# Substitutions in an antibody Fv against an H-NS histone family protein

The target is an H-NS histone family protein from Burkholderiaceae.

Target sequence: MATYRQLSAQLERLQQKIDKEREKAIADAIAEIRAKIDEYDITPEELGFRPAGSGAAAAATKPKRTLPPKYLNPKTGETWSGRGRAPAWLGKNRGRFLIKD

Starting antibody, with HC the heavy chain, LC the light chain and residues counted straight along each: VH: EVQLQESGPSLVKPSQTLSLTCSVTGDSVGEGWFSWIRKFPGNKLEYMGYIDFEGETLYHPSLKSRISITRDTSKNQYYLQLNSVTTEDTATYYCASIQSMVWGAGTTVTVSS VL: DIVLTQSPATLSVTPGDSVSLSCRASQSISDKLHWYQQKSHESPRLLIKYATYRASGIPSRFSGSGSGTDFTLSINSVETEDFGMYFCQQINNPLQTFGGGTKLEIK

Backbone model:
Amino acid sequence: MATYRQLSAQLERLQQKIDKEREKAIADAIAEIRAKIDEYDITPEELGFRPAGSGAAAAATKPKRTLPPKYLNPKTGETWSGRGRAPAWLGKNRGRFLIKD
Amino acid sequence: EVQLQESGPSLVKPSQTLSLTCSVTGDSVGEGWFSWIRKFPGNKLEYMGYIDFEGETLYHPSLKSRISITRDTSKNQYYLQLNSVTTEDTATYYCASIQSMVWGAGTTVTVSS
Amino acid sequence: DIVLTQSPATLSVTPGDSVSLSCRASQSISDKLHWYQQKSHESPRLLIKYATYRASGIPSRFSGSGSGTDFTLSINSVETEDFGMYFCQQINNPLQTFGGGTKLEIK
Repeated sequence: MATYRQLSAQLERLQQKIDKEREKAIADAIAEIRAKIDEYDITPEELGFRPAGSGAAAAATKPKRTLPPKYLNPKTGETWSGRGRAPAWLGKNRGRFLIKD
Repeated sequence: EVQLQESGPSLVKPSQTLSLTCSVTGDSVGEGWFSWIRKFPGNKLEYMGYIDFEGETLYHPSLKSRISITRDTSKNQYYLQLNSVTTEDTATYYCASIQSMVWGAGTTVTVSS
Repeated sequence: DIVLTQSPATLSVTPGDSVSLSCRASQSISDKLHWYQQKSHESPRLLIKYATYRASGIPSRFSGSGSGTDFTLSINSVETEDFGMYFCQQINNPLQTFGGGTKLEIK
């Protein structure tokens, strides 16, 4: 029959394993969500998050999330995230302005 | 992968013209944006200019009277020409892709009598 | 011209220390700043693009922050391969400019 100490150690090990598996599951879910956000260019508003605008104090404390730039016009320094209406400066061959990293 | 390699003389006499070549692999000189940058003794960097996919250039204002950036898309190369050099043009010269942010290894040019 | 001022000029640290390098712009450049590392006799290596985005293959101990005029490169737990020069570059204007650099050296 296991002692109180032995049972307590087993409980602790199992709890640690549960915590580790939970952390992995959360990390995997976040990676998948980020991949879908990038693939479909999903905005926070489409996910149900509110933009800063419910009040002046809330607006001041929530910085606007911006997408990483995908295209650059070196003649002007302008960038475009790839979402919304394309800038006129892109023209027919967008690859000429693509940020390649 | 994009790779850039500078080539040219390591020693140029004052008043002569410095001519360098950048050979590009993994990308097309005719379809992108490519630049020349130099690093002086003391580690100061100077952006010299670029050439775009149309062959149009932008030059640093202090160099505009002396600099020429050209290309040969059939060789996938672009070039730096800097006229009337002085000892103050002694530097390591880099070519770079603006779009990929990749630089060549650099070539050191000394301007000396 | 947009002037980038880096500080400190030299930073002497022991491996395992955490450090912050400053780059300040003479006018707002929004997020249009890149950070590079350059070791002796090598080409510059992109670390951070657009102020906050790590370049491909860059270890997570490197991070960038800031916008407008004040920018910071942070290195958590400096490793021996991190010693060398660090430059900021602005791409807000067609005439790009660079900071004077910070030398990270072993104490």

Every structure and every outcome here is a prediction model's reading of the interface, computed and not measured at the bench.

## HC Asp27 to Ser with LC Ser56 to Phe

Would HC Asp27 to Ser, together with LC Ser56 to Phe, make the binder better? Asp27, in CDR-H1, forms a salt bridge with the target's Lys100. Ser56, in CDR-L2, only grazes the target's Asp101.

Probably not; the pair is predicted to bind worse, and the parent stays as it is. The model settles on no reliable placement for either new residue. Serine has no charge to offer Lys100, which may be part of the cost, but the two substitutions are not separated here.

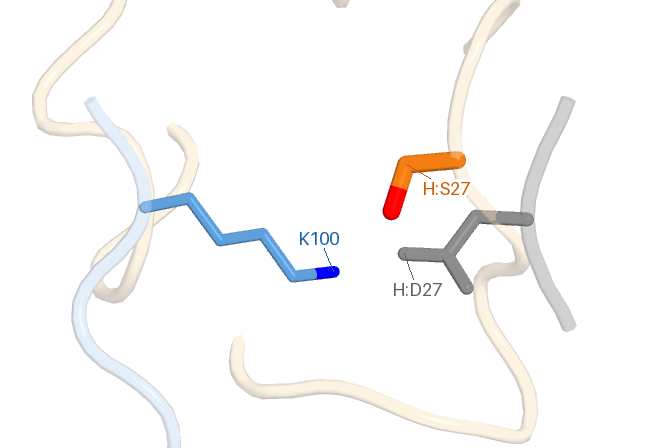
HC Asp27 to Ser near the target's Lys100, with the old side chain in gray, the new one in orange and the target in blue. Each close-up shows one of several predicted models, with close polar atoms joined by dashes; some don't hold up in repeat predictions, and the text doesn't count them.

## HC Tyr50 to His

Would you expect HC Tyr50 to His to help this binder engage the target? Tyr50 sits in CDR-H2 and makes only light contact with the target's Pro74 and Lys75.

No, it is predicted to hinder engagement, so the parent carries on unchanged. The new histidine has no dependable pose, and the contacts do not say why so modest a neighbor should matter.

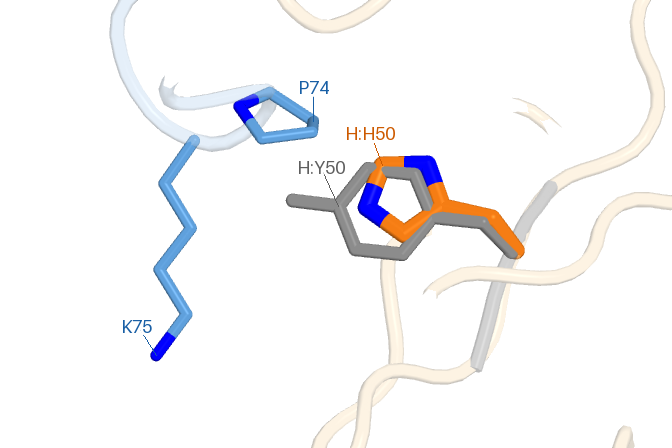
HC Tyr50 to His, laid onto the earlier design's pose, near the target's Pro74 and Lys75.

## HC Trp33 to Phe, HC Tyr50 to Phe and HC Ile98 to Ser

What would you expect if HC Trp33 to Phe, HC Tyr50 to Phe and HC Ile98 to Ser were applied together? Trp33, in CDR-H1, packs on the target's Pro74, Lys75 and Phe97 and hydrogen-bonds to the backbone of Arg96. Tyr50 brushes Pro74 and Lys75. Ile98, in CDR-H3, packs on Pro74.

Expect weaker binding, likely; the parent is kept. None of the three new side chains is placed with confidence. All three are smaller than what they replace, so lost packing is a fair inference, though no single one can be blamed.

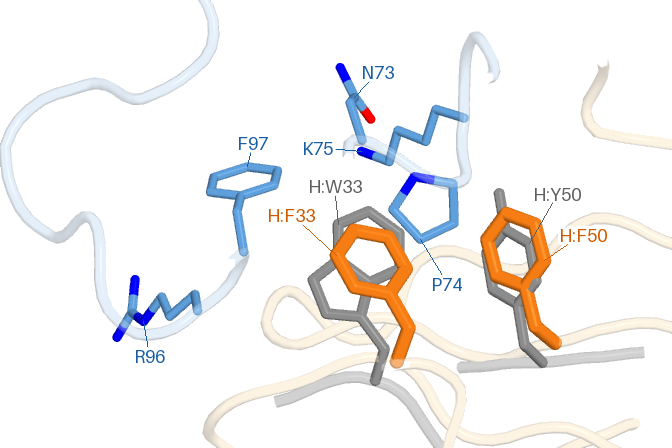
HC Trp33 to Phe and HC Tyr50 to Phe near the target's Asn73, Pro74, Lys75, Arg96 and Phe97.

## LC Tyr53 to Ile, LC Ala55 to Arg and LC Pro94 to Gly

Characterise the binding outcome of LC Tyr53 to Ile, LC Ala55 to Arg and LC Pro94 to Gly. In CDR-L2, Tyr53 packs on the target's Pro68 and hydrogen-bonds to the backbone of Thr66, while Ala55 hardly reaches Asp101. Pro94, in CDR-L3, packs on Lys75 and Thr76.

Improved binding, by prediction, and this triple becomes the new parent. Ile53 keeps the packing on Pro68 but gives up the hydrogen bond. Arg55 forms a salt bridge with Asp101, and Gly94 pairs backbone to backbone with Lys75. A positive side chain facing an acid is the likeliest gain, but the three arrive together and share the credit.

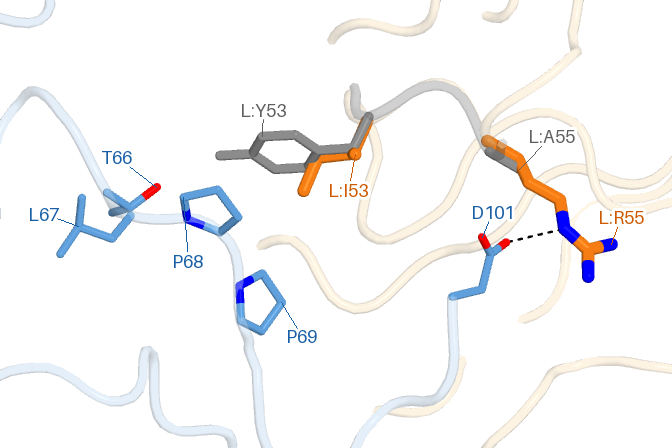
LC Tyr53 to Ile and LC Ala55 to Arg near the target's Thr66, Leu67, Pro68, Pro69 and Asp101.

## HC Trp33 to Asp

Does HC Trp33 to Asp do anything to binding at all? The tryptophan still packs on the target's Pro74, Lys75 and Phe97 and still bonds to the backbone of Arg96.

Yes, it is predicted to weaken it, and by a wide margin. The parent stands. The model finds no trustworthy position for Asp33. This substitution is made alone, so the loss belongs to it: a small, charged side chain presumably cannot replace the broad aromatic surface.

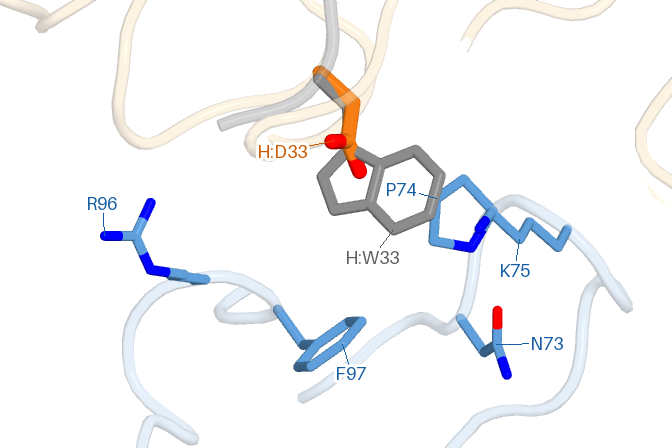
HC Trp33 to Asp near the target's Asn73, Pro74, Lys75, Arg96 and Phe97.

## HC Tyr50 to Ile with LC Ile91 to Thr

Would HC Tyr50 to Ile, with LC Ile91 to Thr, make the binder better? Tyr50 makes slight contact with the target's Pro74 and Lys75. Ile91, in CDR-L3, does much the same with Leu72 and Gly77.

Probably not; it looks worse in the model, and the parent is retained. Ile50 does pack on Pro74, and HC Leu58 now packs on Lys75. Against that, Thr91 touches only Gly77, lightly, and LC Gly94 loses its backbone pairing with Lys75. Threonine is more polar than isoleucine and may suit Leu72 less well, but the pair leaves that open.

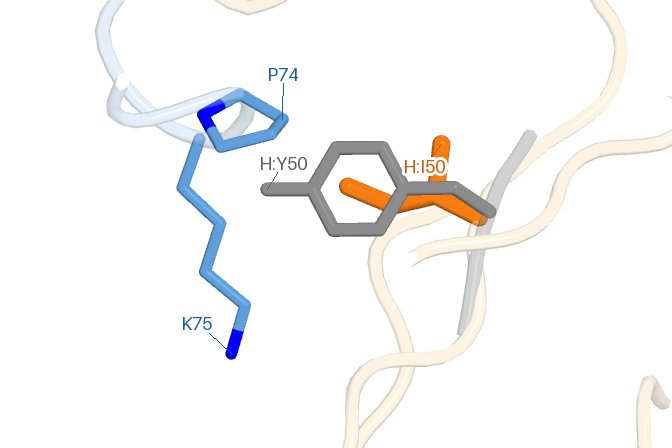
HC Tyr50 to Ile, with the old binder laid onto the new pose, near the target's Pro74 and Lys75.

## LC Lys49 to Tyr

Would you expect LC Lys49 to Tyr to help this binder engage the target? Lys49 is a framework residue beside CDR-L2. In the starting design it forms a salt bridge with the target's Asp101; in the current parent it merely skims Ile99 and Asp101.

Yes, it is predicted to help, and Tyr49 enters the parent. The tyrosine packs on Ile99 and Asp101 and hydrogen-bonds to Asp101. LC Ser56 now bonds to Asp101 too, through both backbone and side chain, while the Gly94 pairing with Lys75 drops out. An aromatic ring with a hydroxyl can plausibly serve the greasy and the acidic neighbor at once.

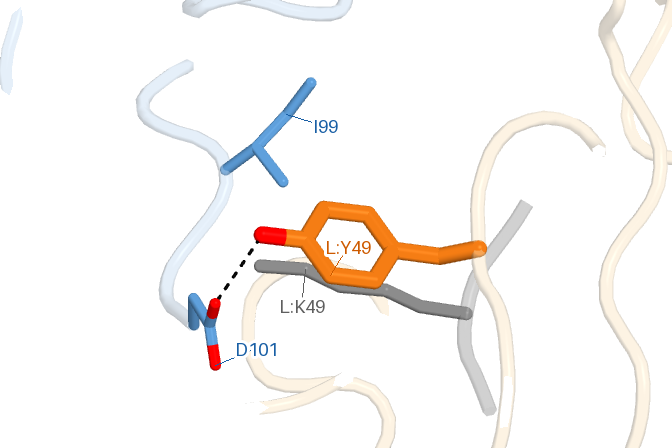
LC Lys49 to Tyr near the target's Ile99 and Asp101.

## HC Glu31 to Trp with LC Tyr49 to Arg

What would you expect if HC Glu31 to Trp and LC Tyr49 to Arg were applied to the binder? Glu31, in CDR-H1, holds a salt bridge with the target's Arg96. Tyr49 has the contacts with Ile99 and Asp101 just described.

Expect much weaker binding, by prediction; the parent holds its place. Yet Trp31 packs on Arg5, Asn93, Gly95 and Arg96, and its backbone, like that of HC Gly30, hydrogen-bonds to Arg96. Arg49 forms a salt bridge with Asp101, and the Gly94 pairing returns, while the Ser56 side chain loses its bond to Asp101. More contact does not mean a better prediction here. Losing the negative charge opposite Arg96 may weigh heavily, but the pair is untested apart.

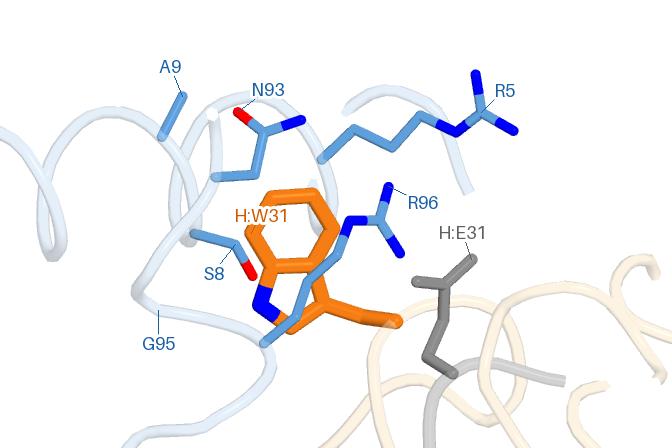
HC Glu31 to Trp near the target's Arg5, Ser8, Ala9, Asn93, Gly95 and Arg96.

## HC Gln99 to Val

Characterise the binding outcome of HC Gln99 to Val. Gln99, in CDR-H3, hydrogen-bonds through its side chain to the backbone of the target's Gly95, Arg96 and Leu98. It also pairs backbone to backbone with Lys100 and packs on it.

Severely impaired binding, the model predicts, and the parent is untouched. Val99 keeps the backbone pairing and packs on Phe97, but valine's side chain cannot form hydrogen bonds, so all three of those are gone. Nearby, HC Tyr50 packs on Lys75, HC Met101 on Ile99, and the Gly94 pairing reappears, while LC Tyr49 and Arg55 lose some packing. As a lone substitution, it points to the amide side chain as important.

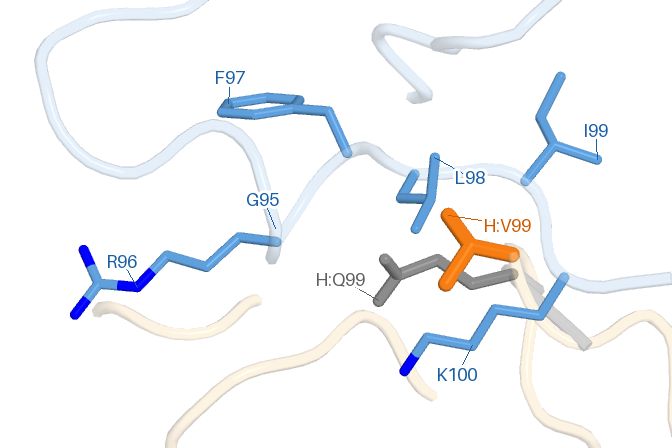
HC Gln99 to Val near the target's Gly95, Arg96, Phe97, Leu98, Ile99 and Lys100.

## HC Glu31 to Phe, LC Tyr50 to Glu and LC Arg55 to Lys

Do HC Glu31 to Phe, LC Tyr50 to Glu and LC Arg55 to Lys do anything to binding at all? Glu31 pairs with the target's Arg96. LC Tyr50, in CDR-L2, packs on Pro69, Thr79 and Ile99. Arg55 packs on Asp101 and forms a salt bridge with it.

Yes, together they are predicted to weaken it greatly, and the parent remains. Phe31 packs on Gly95 and Arg96 with a backbone hydrogen bond to Arg96, but carries no charge. Glu50 keeps only Pro69, and Lys55 keeps its salt bridge. A charged side chain is a likely misfit beside Ile99, though the blame is shared. Small gains around LC Lys32 and Ile53 do not rescue the design.

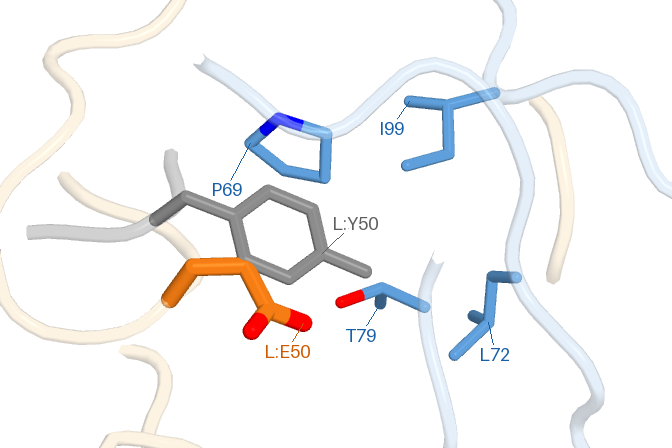
LC Tyr50 to Glu near the target's Pro69, Leu72, Thr79 and Ile99.

## HC Asp27 to Gln with HC Ile98 to Val

Would HC Asp27 to Gln, with HC Ile98 to Val, make the binder better? Asp27 has its salt bridge with the target's Lys100, and Ile98 packs on Pro74.

Probably not; it looks far worse by prediction, and the parent goes on as before. Gln27 only just meets Lys100, whereas Val98 still packs on Pro74. The lost charge pair is the more visible change, which makes it the likelier cause without proving it.

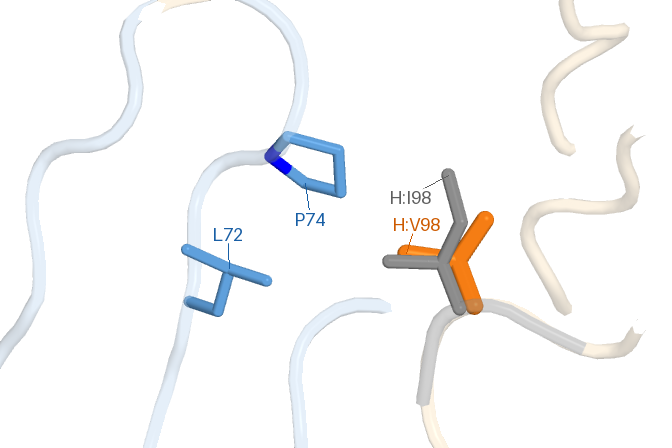
HC Ile98 to Val near the target's Leu72 and Pro74.

## HC Ile98 to Tyr

Would you expect HC Ile98 to Tyr to help this binder engage the target? Here Ile98, still packed on the target's Pro74, is replaced on its own.

No, the prediction is that it hinders engagement, and Ile98 stays in the parent. Tyr98 packs on Leu72 as well as Pro74, and HC Gln99 also packs on Leu98. The contact list grows, so it does not explain the loss.

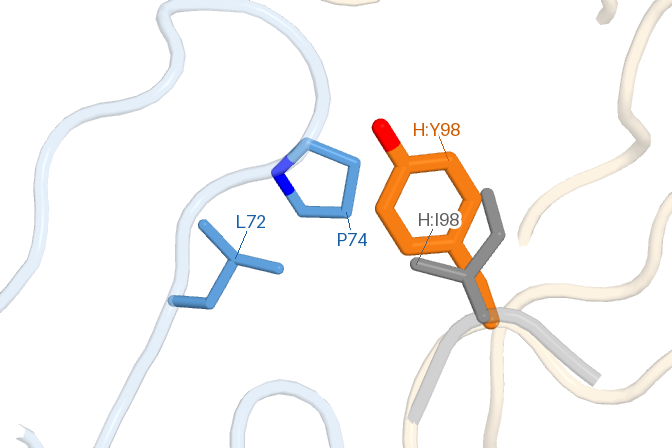
HC Ile98 to Tyr near the target's Leu72 and Pro74.

## HC Tyr50 to Ile, LC Arg54 to Tyr and LC Ser56 to Arg

What would you expect if HC Tyr50 to Ile, LC Arg54 to Tyr and LC Ser56 to Arg were combined? HC Tyr50 lightly meets the target's Pro74 and Lys75, and LC Arg54 barely meets Asp101. Ser56 bonds to Asp101 through backbone and side chain.

Expect weaker binding, likely, with the parent kept. Ile50 and HC Leu58 both pack on Lys75, and Ile50 on Pro74 too. Tyr54 adds nothing firm. Arg56 retains the backbone bond and packs on Asp101, but shows no salt bridge. The contacts give no clear reason for the result.

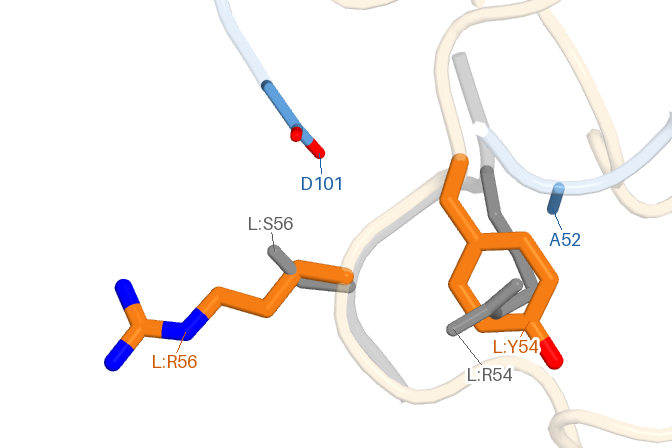
LC Ser56 to Arg and LC Arg54 to Tyr, with the old binder laid onto the new pose, near the target's Ala52 and Asp101.

## HC Phe53 to Trp with LC Tyr49 to Asn

Characterise the binding outcome of HC Phe53 to Trp with LC Tyr49 to Asn. Phe53, in CDR-H2, packs on the target's Arg96 and Phe97. Tyr49 packs on Ile99 and Asp101 and hydrogen-bonds to the latter.

Strongly impaired binding, as modelled; the parent is not replaced. Trp53 keeps Arg96 but loses Phe97, and Asn49 has no lasting contact at all. The Ser56 backbone bond to Asp101 goes as well. Asparagine lacks an aromatic ring, a plausible part of the loss, but Trp53 may contribute too.

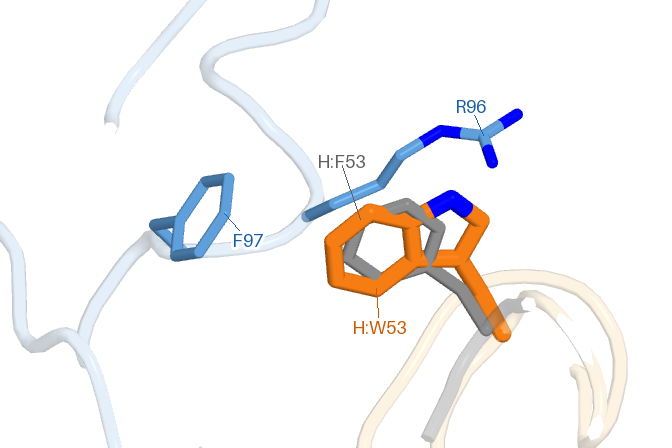
HC Phe53 to Trp near the target's Arg96 and Phe97.

## LC Arg55 to Tyr

Does LC Arg55 to Tyr do anything to binding at all? Arg55 packs on the target's Asp101 and pairs with its charge.

Not really; it is predicted to be roughly neutral, and the parent keeps its arginine. Tyr55 still packs on Asp101, without the salt bridge. Tyr49 stops packing on Ile99 and Ser56 loses both bonds to Asp101, while the Gly94 pairing with Lys75 comes back. Perhaps these changes offset one another; at any rate, the charge at this position looks useful but not essential.

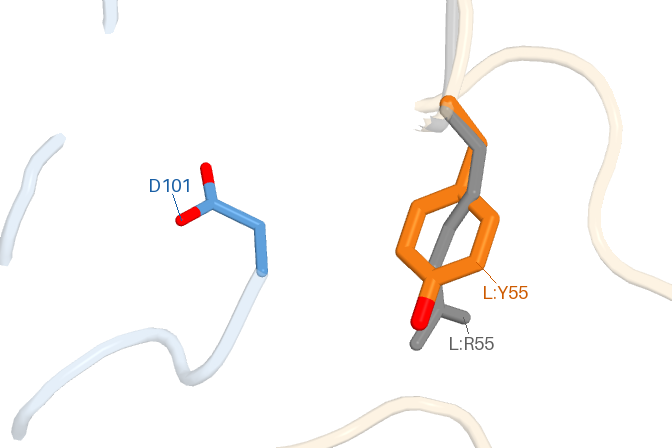
LC Arg55 to Tyr, with the old binder laid onto the new pose, near the target's Asp101.

## HC Asp27 to Tyr with LC Ser56 to Thr

Would HC Asp27 to Tyr, with LC Ser56 to Thr, make the binder better? Asp27 pairs with the target's Lys100, and Ser56 makes its two hydrogen bonds to Asp101.

Probably not; it is predicted to be worse, so the parent survives. Thr56 reproduces both bonds. Tyr27 packs on Lys100 but has no negative charge to balance it, which is the likelier source of the loss.

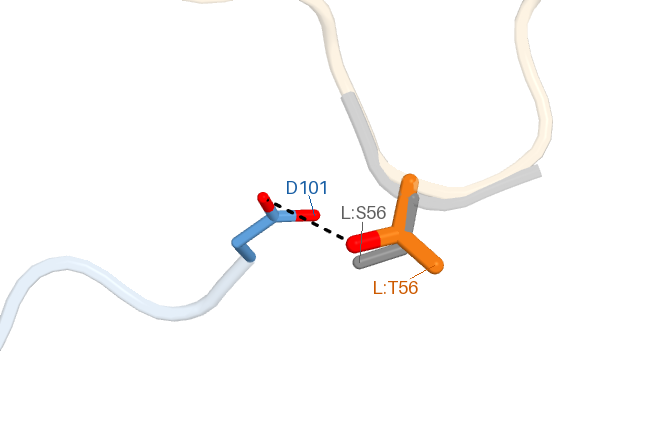
LC Ser56 to Thr near the target's Asp101.

## HC Asp27 to Tyr, LC Tyr49 to Asn and LC Arg54 to Lys

Would you expect HC Asp27 to Tyr, LC Tyr49 to Asn and LC Arg54 to Lys to help this binder engage the target? At stake are the salt bridge to the target's Lys100, the tyrosine contacts with Ile99 and Asp101, and Arg54's faint touch on Asp101.

No, the trio is predicted to hinder engagement badly, and the parent stays. None of the new residues gets a reliable pose. Losing both an acid and an aromatic ring fits the result, but the shares cannot be divided.

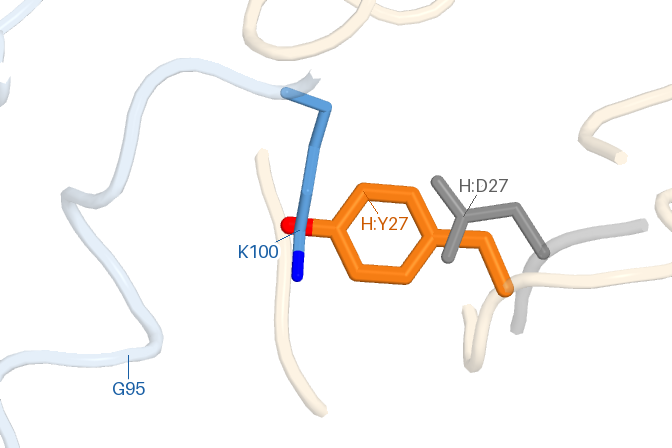
HC Asp27 to Tyr near the target's Gly95 and Lys100.

## LC Tyr50 to Phe with LC Ser56 to Thr

What would you expect if LC Tyr50 to Phe and LC Ser56 to Thr were applied to the binder? Tyr50 packs on the target's Pro69, Thr79 and Ile99. Ser56 bonds to Asp101 through backbone and side chain.

Expect stronger binding, probably; both substitutions join the parent. Phe50 keeps every one of those neighbors and adds Leu72, while Thr56 holds both bonds. LC Lys32 now packs on Thr79, Ile91 packs on Leu72, and Gly94 again pairs with Lys75. Phenylalanine is less polar than tyrosine and may sit more easily in this greasy patch, though Thr56 came with it.

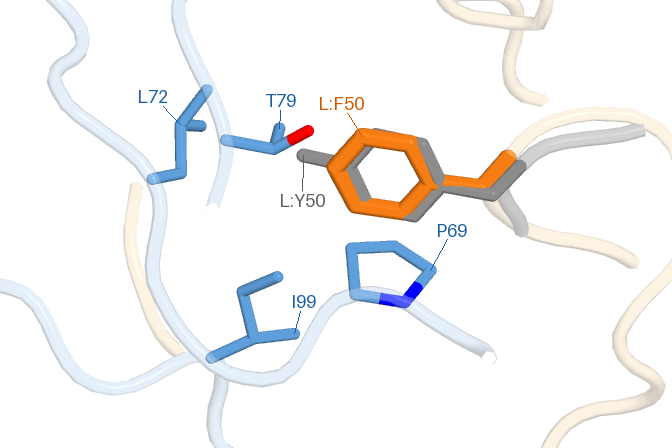
LC Tyr50 to Phe near the target's Pro69, Leu72, Thr79 and Ile99.

## The design that results

That last parent is the overall best, predicted to be far better than the start. Its six changes are all in LC: Tyr49, Phe50, Ile53, Arg55, Thr56 and Gly94.

Final antibody: VH: EVQLQESGPSLVKPSQTLSLTCSVTGDSVGEGWFSWIRKFPGNKLEYMGYIDFEGETLYHPSLKSRISITRDTSKNQYYLQLNSVTTEDTATYYCASIQSMVWGAGTTVTVSS VL: DIVLTQSPATLSVTPGDSVSLSCRASQSISDKLHWYQQKSHESPRLLIYFATIRRTGIPSRFSGSGSGTDFTLSINSVETEDFGMYFCQQINNGLQTFGGGTKLEIK

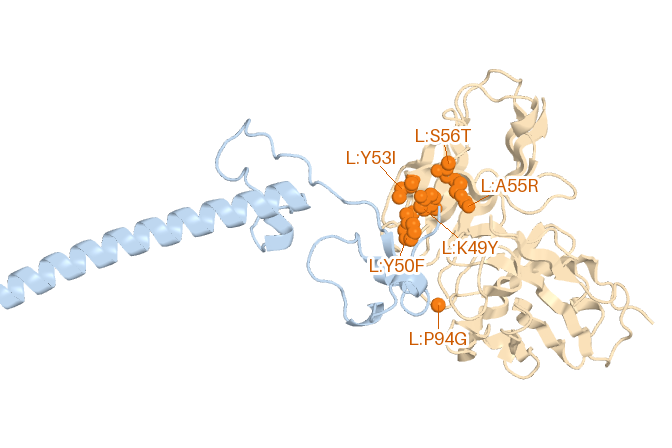
The whole final complex, with the target in pale blue, the binder in pale orange and the side chains that differ from the start as orange spheres.

## What this target wants from a binder

The predictions favor acids in CDR-H1. HC Asp27 faces the target's Lys100 and HC Glu31 faces Arg96, and every uncharged replacement tried at either is predicted to be worse, though always in company.

They favor keeping HC Trp33, whose change to Asp alone is very costly, and HC Gln99, whose side chain reads the target's backbone. HC Ile98 looks best left as a mid-sized greasy residue: Tyr alone loses, and Ser and Val lose in combinations. HC Tyr50 also resists change, for reasons the contacts do not show. HC Phe53 was tried only as Trp, alongside another substitution.

In LC, position 49 wants an aromatic that can also hydrogen-bond: Tyr beats Lys on its own, while Arg and Asn appear only in losing combinations. Position 50 seems to want a greasy ring against Pro69, Leu72 and Ile99, and not an acid. Around Asp101, Arg55 and a small hydroxyl residue at 56 fit well, though Tyr55 does about equally well. Ile53 and Gly94 belong to an improving trio, so their own worth is unknown.

What to avoid, then, is giving up a matched charge, the Trp33 surface or the Gln99 hydrogen bonds in exchange for extra contacts. Several variants here gain contacts and are still predicted to bind less well.